# Reading a minibinder interface on an acyl-CoA thioesterase

An arginine stands out in one loop of the target, an acyl-CoA thioesterase from Micrococcaceae. The starting design, a 79-residue minibinder, meets it with both backbone hydrogen bonds and a salt bridge.

Target sequence: MPERFEMLIPLRWSDQDVNGHINNARIVTLMEEARVRWLNIKAAADGLDSFRCPKVVASLNVEYKKPVSYEDELKLVLDISRVGNGSFTVRHTGIQEGATVFTGTTVVVPLDPESNRPRKLTAAETAYLARYAETAPVAS

Starting binder: QDLEIDLNYSLENLIEAIAEATDKAVEIFMEIPDDDEEGQVLKPVVVSVINGEIYLDFYFPYKKGGEDRVKTVRVRLKQ

Computed backbone of the complex, before any changes:
């Protein structure tokens, strides 16, 4: 079974909109927080430090399935839907009370920290991401 | 440069096509010699519809010999 990164995301009362639900634009920020917790923090704890680099989101998609309630815990589940040669796609699933409330994907491009240019994924990075993917990485 | 990716009409497949197109564009951008030590920002993808065809355009600004330049990669989504 592929691995998944899971965390409970803290919600803030001030993130609610006039409809009494967590603002849709705020959801994008919560997705980013989860990616940071996974790629910049947990991956480093797992022995992969190179994802503590600048990264660009080249493309983002979010599908809002149900309103996100402030009063219920929000769980984010992250995995990998694609590993390319110089990019990878993170899939996000937001869950409240056992139901999917949103899904989203981001195409992430890691940068070389010295040149700030797009760079190829390392073999270690590709192997790490593959642990969280259902499909094999794209060969270069 | 011009590239082409087959598109099967579904949201999931469109998302995958954009991810694949991005990776191909990035590979091209990695090969550009760049004199700028400050680095350049990879621009978000631009989606265009021209005569019923869908194009994904990627722009990578860079410097060469002190001059500003832009590398462009276009991917057509084919049904």
């Amino acid at each position: 079974m592929p691995e998944r990164f899971e965390m409970l995301i803290p919600l803030r009362w001030s993130d609610q909109d006039v409809n009494g639900h967590i603002n849709n634009a705020r959801i994008v920020t919560l997705m980013e927080e989860a990616r940071v917790r996974w790629l910049n923090i947990k991956a480093a704890a797992d022995g992969l430090d190179s994802f503590r680099c600048p990264k660009v989101v080249a493309s983002l998609n979010v599908e809002y399935k149900k309103p996100v309630s402030y009063e219920d815990e929000l769980k984010l589940v992250l995995d990998i839907s694609r590993v390319g040669n110089g990019s990878f796609t993170v899939r996000h699933t937001g869950i409240q009370e056992g139901a999917t409330v949103f899904t989203g994907t981001t195409v992430v491009v890691p940068l070389d920290p010295e040149s700030n240019r797009p760079r190829k994924l390392t073999a270690a990075e590709t192997a790490y991401l593959a642990r969280y993917a259902e499909t094999a990485p794209v060969a270069s | 440069q011009d590239l082409e990716i087959d598109l099967n009409y579904s949201l999931e497949n469109l998302i995958e096509a954009i991810a694949e197109a991005t990776d191909k564009a990035v590979e091209i951008f990695m090969e550009i010699p760049d004199d700028d030590e400050e680095g350049q920002v990879l621009k978000p993808v631009v989606v265009s519809v021209i005569n019923g065809e869908i194009y994904l355009d990627f722009y990578f600004p860079y410097k060469k010999g002190g001059e500003d330049r832009v590398k462009t990669v276009r991917v057509r989504l084919k049904q």

That arginine is Arg117, and the site also takes in a stretch of β-sheet and the loop from Gly84 to Ser87. All structures and binding effects here are computed, not measured. Each mutant is built on the baseline, the best design so far, and compared with it. Substituted residues always belong to the binder, and the partners they touch belong to the target.

## 1. M30F+D34E+E37G

Problem: Helix residue Met30 lies against Pro118, Arg119 and Lys120. In the following loop, Asp34 forms a salt bridge with Arg117, while Glu37 has no regular partner. Is M30F+D34E+E37G bad news for binding?

Solution: Yes, the prediction is very bad news, and the baseline stays. No reliable bound structure emerges. A rigid ring may fit poorly where flexible methionine lay, though either loop substitution could share the blame.

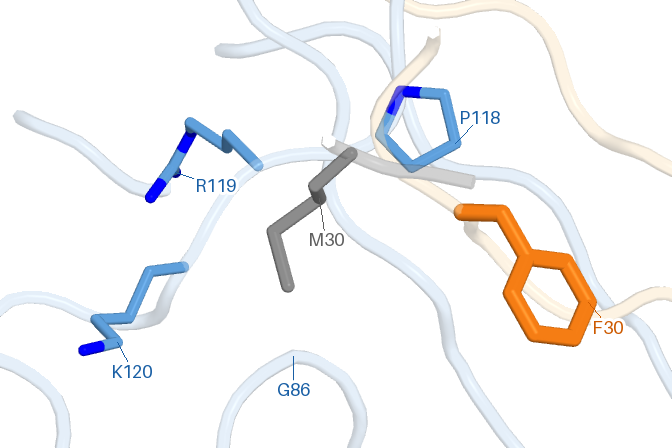
M30F, overlaid on the earlier pose near Pro118, Arg119 and Lys120, with the old side chain gray, the new one orange and target residues blue. In every panel, a dashed line is a polar contact in that particular model; a bond that most other predictions lack is treated as absent in the text.

## 2. I15L+E20M+M30D+Q40K

Problem: On the helix, Ile15 touches Asn61, Glu20 touches Arg82, and Met30 covers Pro118 to Lys120. Loop residue Gln40 grazes Asn116. True or false: I15L+E20M+M30D+Q40K changes binding very little.

Solution: False; predicted binding deteriorates, and the mutant is dropped. Its placement is uncertain. Short, charged aspartate plausibly cannot replace methionine's nonpolar surface, but that effect is not isolated.

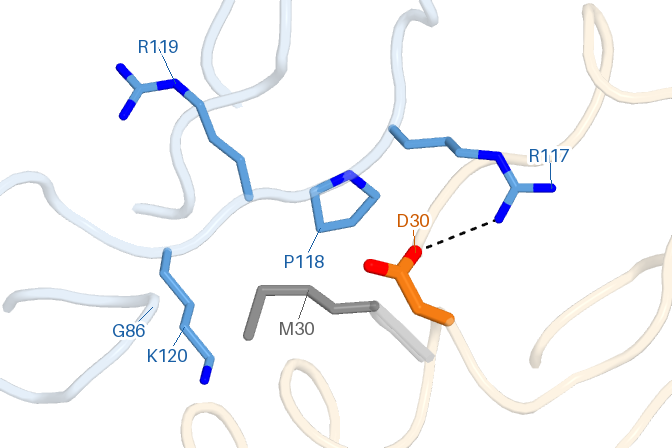
M30D beside target Arg117, Pro118, Arg119 and Lys120.

## 3. D23Y+V26K

Problem: Helix residue Asp23 hydrogen-bonds to the backbone of Asn85, Gly86 and Ser87 and to the Ser87 side chain. Nearby Val26 rests on Gly86, Val109 and Pro118. True or false: with D23Y+V26K, the binder no longer binds as well.

Solution: True; it is predicted to bind far less well and is discarded. The complex cannot be modelled with confidence. Tyrosine probably cannot mimic a compact carboxylate gathering backbone NH groups, and lysine brings charge to a largely nonpolar patch.

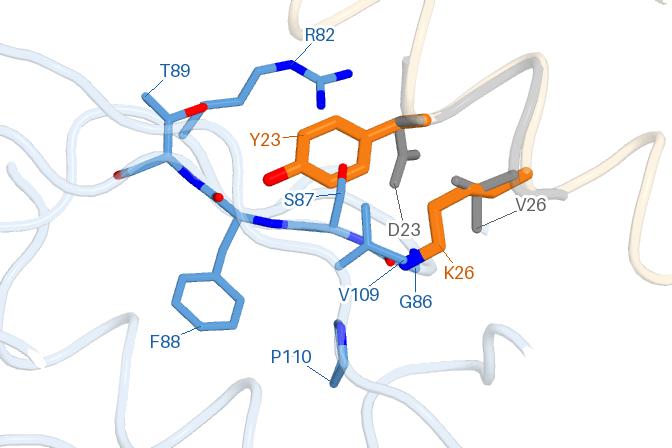
D23Y and V26K, overlaid on the earlier pose near target Gly86, Ser87 and Val109.

## 4. E37I+Q40G

Problem: In the binder's loop, Glu37 lacks a lasting contact and Gln40 only brushes Asn116. Predict the consequence of E37I+Q40G for target engagement.

Solution: Stronger engagement is predicted, and this becomes the baseline. Ile37 settles against Arg117, Gly40 skims Ser115 and Asn116, and binder Met30 gains a backbone hydrogen bond to Arg117. Isoleucine may cover the hydrocarbon stem of the arginine while glycine lets the loop bend closer.

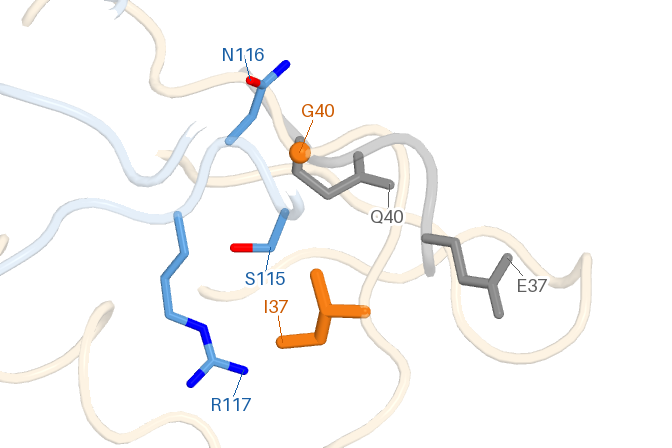
Q40G and E37I beside target Ser115, Asn116 and Arg117.

## 5. I32A+L42A

Problem: Both positions lie in the binder's loop, where the Ile32 backbone hydrogen-bonds to Arg117 and Leu42 leans on Val109. Would I32A+L42A likely compromise the hold on the target?

Solution: Yes, the modelled hold weakens, so neither is kept. Ala32 only grazes Arg117, and Ala42 only grazes Val56. Binder Val26 loses Pro118, and binder Met30 and Phe60 lose their links to Arg117, suggesting that the larger side chains brace their neighbours.

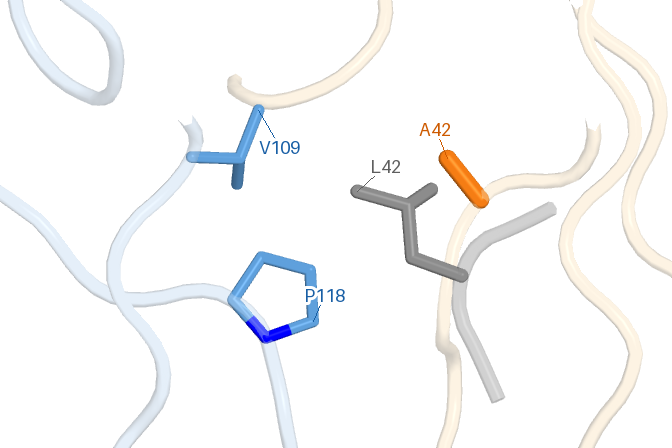
L42A near target Val109 and Pro118.

## 6. I15Q+G40P

Problem: Ile15 meets Asn61 on the target's sheet, and Gly40 sits lightly by Ser115 and Asn116. Sort I15Q+G40P into one of three bins: stronger binder, weaker binder, or no change.

Solution: A weaker binder by prediction, so the baseline stands. Gln15 still meets Asn61, and Pro40 brushes only Asn116. Binder Val26 loses Pro118, while binder Met30 and Val45 lose backbone hydrogen bonds to Arg117 and Ala58, respectively. Proline may restrict a loop that needs glycine's freedom.

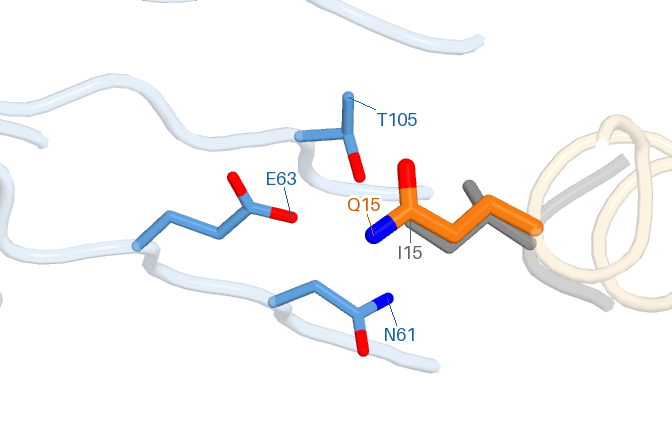
I15Q near target Asn61, Glu63 and Thr105.

## 7. I15V+I32R+I37V

Problem: Ile15 contacts Asn61, while Arg117 is held by the Ile32 backbone and by Ile37. Is I15V+I32R+I37V bad news for binding?

Solution: Yes, predicted binding falls, and the mutant is set aside. It finds no dependable position on the target. The valines offer less surface, and Arg32 might repel target Arg117; these effects cannot be separated.

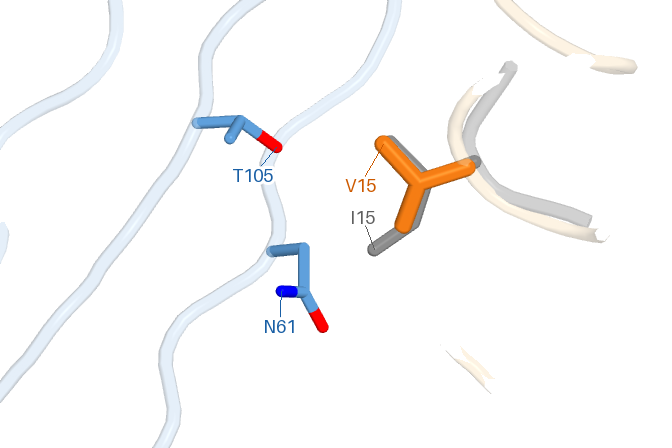
I15V near target Asn61 and Thr105.

## 8. E20V+E27R+L42A+V45H

Problem: On the helix, Glu20 grazes Arg82 and Glu27 hydrogen-bonds to Asn85. In the loop, Leu42 touches Val109 and Val45 makes a backbone hydrogen bond with Ala58. True or false: E20V+E27R+L42A+V45H changes binding very little.

Solution: False; computed binding declines, and the baseline remains. Val20 still grazes Arg82, but Arg27 and His45 lose the hydrogen bonds, and Ala42 has no regular partner. Although binder Ile15 gains Thr105, the same Pro118 and Arg117 contacts vanish as in mutant 5, pointing toward the shared L42A.

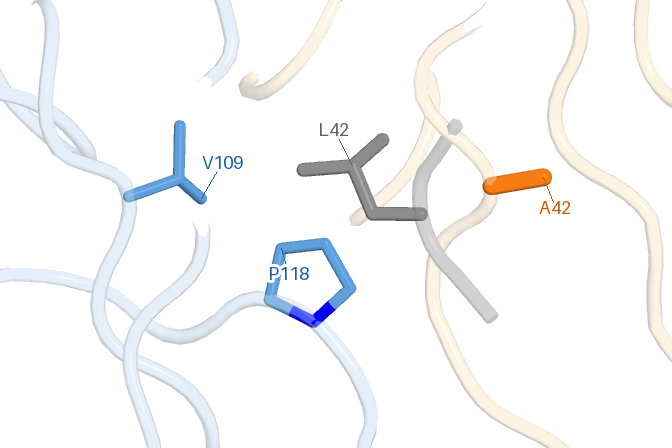
L42A with target Val109 and Pro118.

## 9. L11F+I37L

Problem: Leu11, in a loop before the helix, lies against Glu63, and Ile37 against Arg117. True or false: with L11F+I37L, the binder no longer binds as well.

Solution: False; it is predicted to bind about as well, and the baseline is unchanged. Phe11 and Leu37 keep the same partners. Leucine apparently covers the arginine much as isoleucine does.

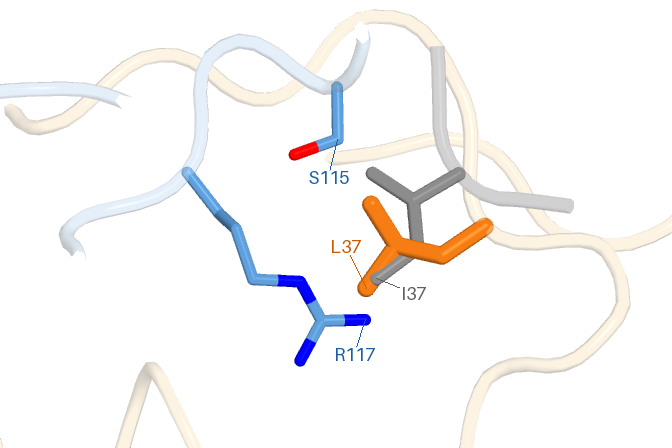
I37L beside target Ser115 and Arg117.

## 10. V26A+D34K+F58Y

Problem: Val26 touches Gly86, Val109 and Pro118, and Asp34 now holds Arg117 through its backbone. Binder Phe58, on a strand, has no consistent contact. Predict the consequence of V26A+D34K+F58Y for engagement.

Solution: Engagement is expected to strengthen, and all three are carried forward. Lys34 lies along Arg117 and forms a salt bridge with Asp112. Ala26 keeps only Pro118, Tyr58 finds no partner, binder Ile37 gains Ser115, and binder Val45 loses its bond to Ala58. The new charge pair is an appealing explanation, though the smaller alanine may also help the helix settle.

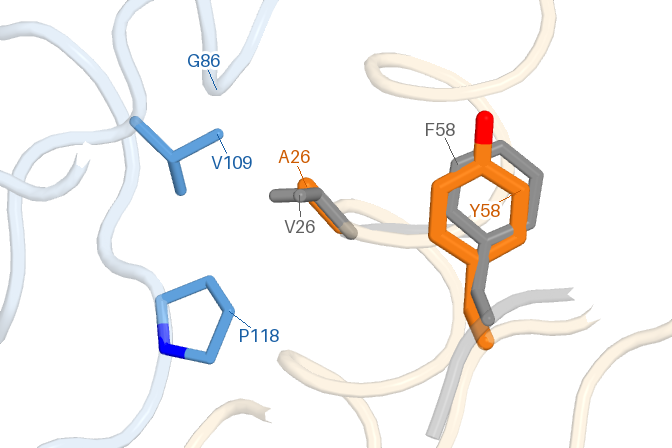
V26A and F58Y, shown with target Gly86, Val109 and Pro118.

## 11. G40N+L42A

Problem: The Gly40 backbone now hydrogen-bonds to Ser115 and Asn116, and Leu42 rests on Val109. Would G40N+L42A likely compromise the hold?

Solution: Yes, severely in the prediction, so both are rejected. Asn40 keeps only the Asn116 bond, and Ala42 loses its footing. Binder Lys34 and Phe60 give up close contact with Asp112 and Asn116, respectively. Losing both a flexible turn and a nonpolar anchor probably unsettles the loop.

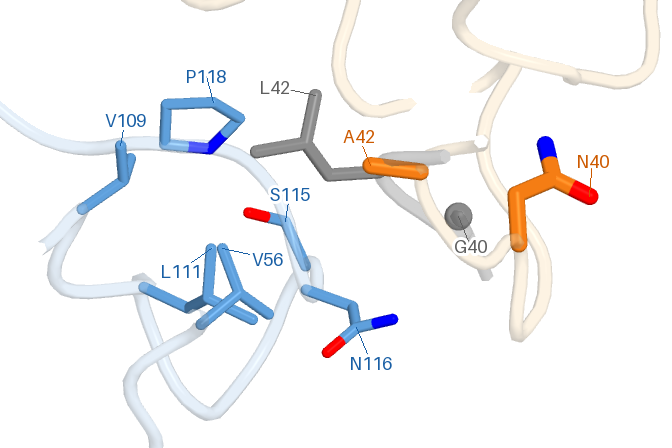
L42A and G40N near target Val56, Val109, Ser115 and Asn116.

## 12. L11E+V45P

Problem: Leu11 touches Glu63, while loop residue Val45 now just brushes Ala58. Does L11E+V45P give a stronger binder, a weaker binder, or no change?

Solution: A stronger binder is predicted, and it becomes the baseline. Pro45 fits against Ala58, binder Leu42 gains Val56, and Glu11 has no lasting partner. Proline may fix the end of the loop in a shape that suits the sheet, while the Glu63 contact appears dispensable.

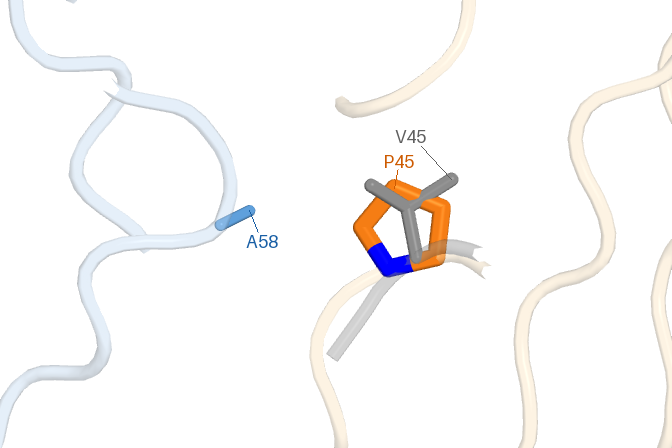
V45P beside target Ala58.

## 13. L3K+I15K+K24I+V47R

Problem: Ile15 touches Asn61. Helix residue Lys24 and strand residues Leu3 and Val47 have no regular target partners. Is L3K+I15K+K24I+V47R bad news for binding?

Solution: No, the prediction is good news, and all four join the baseline. Lys15 keeps Asn61, Arg47 grazes Ser59, and Lys3 and Ile24 make no lasting contact. Binder Thr22 gains Ala58, and binder Met30 now also lies against Arg117. These modest shifts do not reveal which substitution helps.

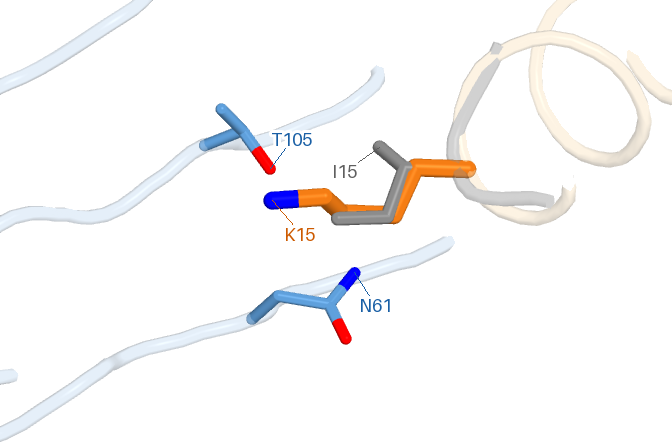
I15K near target Asn61 and Thr105.

## 14. F29H+G39L+L42I+P44A

Problem: Helix residue Phe29 lies on Pro118, and Leu42 now nestles among Val56, Val109, Leu111 and Pro118. Loop residues Gly39 and Pro44 skim Ser115 and Val57, respectively. True or false: F29H+G39L+L42I+P44A changes binding very little.

Solution: False; predicted binding deteriorates sharply, and the mutant is abandoned. No trustworthy complex results. Histidine and isoleucine may fit the nonpolar patch poorly, and replacing glycine and proline could reshape the loop.

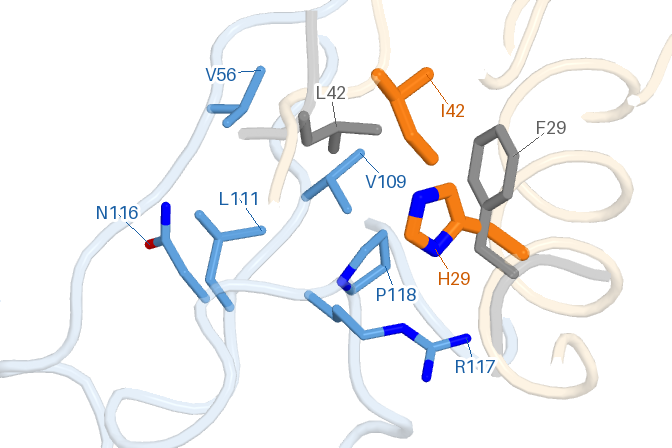
L42I and F29H near target Val56, Val109, Leu111 and Pro118.

## 15. E20L+D23Y+E27R+F29Y

Problem: Along the helix, Glu20 brushes Arg82, Asp23 bonds to Asn85 through Ser87, Glu27 bonds to Asn85, and Phe29 covers Pro118. True or false: with E20L+D23Y+E27R+F29Y, the binder no longer binds as well.

Solution: True; computed binding is much poorer, and the baseline holds. The bound arrangement is unresolved. As in mutant 3, losing Asp23 is a likely cause, here compounded by removing other acids from a face that meets a basic residue and a polar loop.

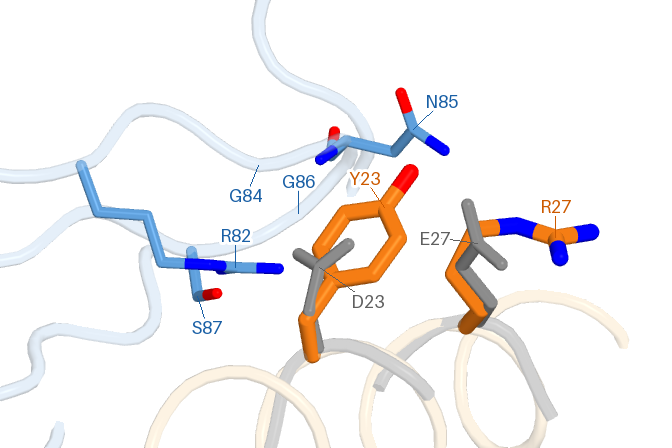
D23Y and E27R, overlaid on the earlier pose near target Arg82 and Gly84 to Ser87.

## 16. D23G+K34L

Problem: Asp23 ties the helix to the Gly84–Ser87 loop, and Lys34 pairs with Asp112 beside Arg117. Predict the consequence of D23G+K34L for engagement.

Solution: Far weaker engagement is expected, so neither is adopted. The binder cannot be placed reliably. Glycine has no carboxylate and leucine no charge, so both polar anchors are presumably lost together.

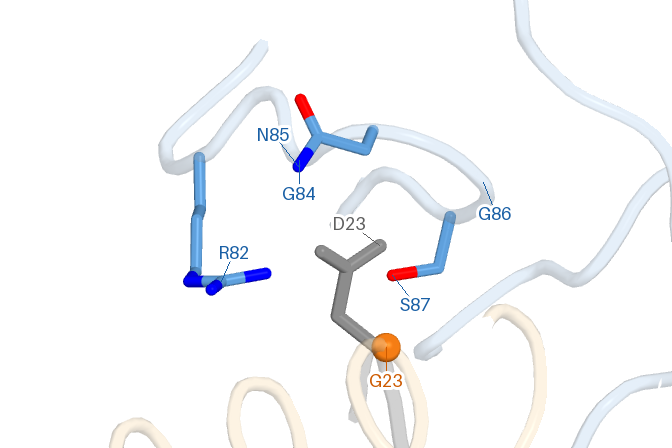
D23G, overlaid on the earlier pose near target Asn85, Gly86 and Ser87.

## 17. K15R+A19D

Problem: Lys15 touches Asn61. One helical turn along, Ala19 sits against Val107 and hydrogen-bonds to Arg82 through its backbone. Would K15R+A19D likely compromise the hold?

Solution: Yes, the predicted hold loosens, and the baseline is retained. Arg15 keeps Asn61. Asp19 touches Arg82 and Val107 and hydrogen-bonds to Thr89, but the backbone bond goes, as does binder Met30's side-on contact with Arg117. Burying a carboxylate beside valine may cost more than the new bond repays.

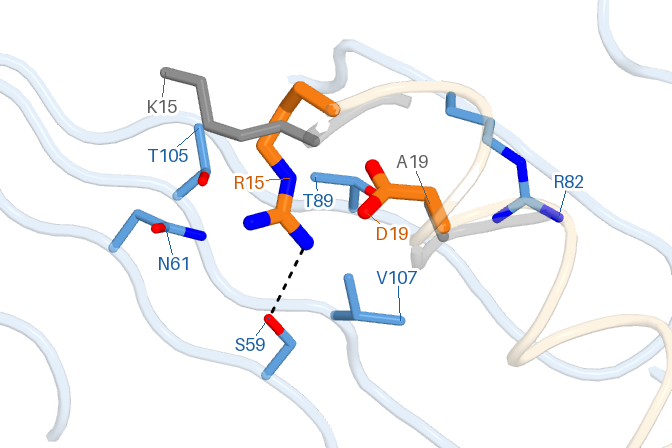
A19D and K15R near target Asn61, Arg82, Thr89 and Val107.

## 18. A19K+K34P

Problem: Ala19 sits by Val107 and Arg82, while Lys34 reaches Asp112 and Arg117. Sort A19K+K34P into stronger binder, weaker binder, or no change.

Solution: A much weaker binder is predicted, and it is not kept. No credible docked structure appears. Lysine may crowd a spot suited to alanine and repel Arg82, while proline cannot form the salt bridge.

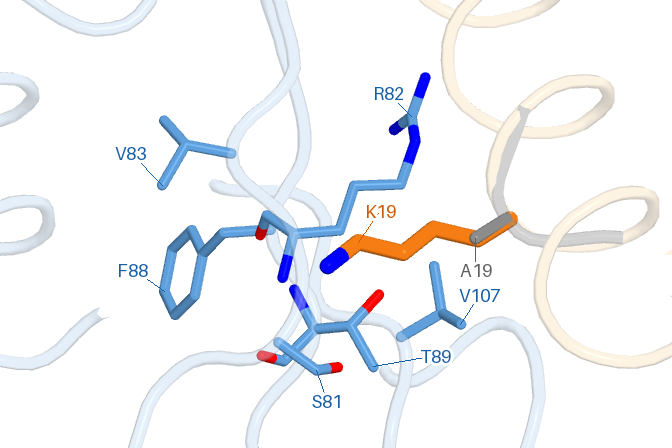
A19K, overlaid on the earlier pose near target Arg82, Thr89 and Val107.

## 19. K34E+I37D

Problem: Lys34 pairs with Asp112 and lies along Arg117, and Ile37 covers Ser115 and Arg117. Is K34E+I37D bad news for binding?

Solution: Yes, predicted binding drops steeply, and the baseline stays. Glu34 merely grazes Arg117, and Asp37 has no regular partner. Binder Ile32 gains contact with Arg117, but binder Ala19, Thr22 and Met30 each lose an interaction. Acids might seem natural beside an arginine, yet here they probably repel Asp112 and remove useful nonpolar cover.

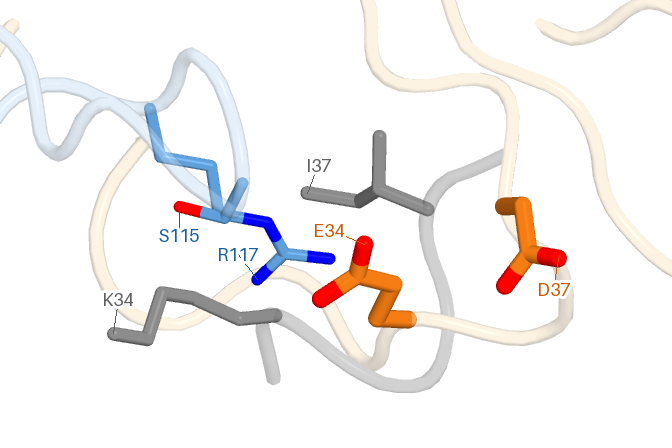
K34E and I37D near target Ser115 and Arg117, with the old binder overlaid on the new pose.

## What this target wants

The best design overall is mutant 13, which carries L3K+L11E+I15K+K24I+V26A+D34K+E37I+Q40G+V45P+V47R+F58Y. It is predicted to bind far better than the start, with a confidently modelled interface.

Final binder: QDKEIDLNYSEENLKEAIAEATDIAAEIFMEIPKDDIEGGVLKPPVRSVINGEIYLDYYFPYKKGGEDRVKTVRVRLKQ

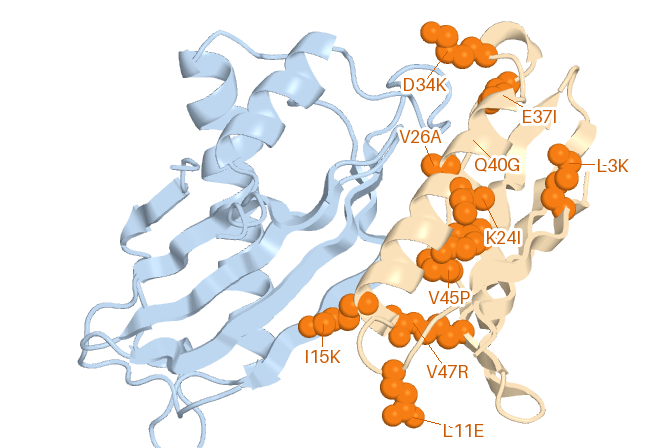
The whole final complex, with the target pale blue, the binder pale orange and side chains that differ from the start as orange spheres.

Because substitutions always come in groups, preferences at single positions are inferences. On the binder's helix, the predictions favor Asp23 for the target's Asn85–Ser87 backbone, supported by Glu27 at Asn85. They favor small residues at 19 and 26, facing Val107 and Pro118, with nonpolar Phe29 and Met30 covering Pro118.

In the binder's loop, they favor lysine at 34 for target Asp112, isoleucine or leucine at 37 against Arg117, and glycine at 40 beside Ser115 and Asn116. Backbone hydrogen bonds from positions 30 and 32 also hold Arg117. Leucine at 42 fills the patch of Val56, Val109, Leu111 and Pro118, and proline at 45 suits Ala58.

The predictions argue against replacing Asp23 or Met30, shrinking Leu42, adding a side chain at 40, putting charge at 19 or 26, or placing acids at 34 and 37.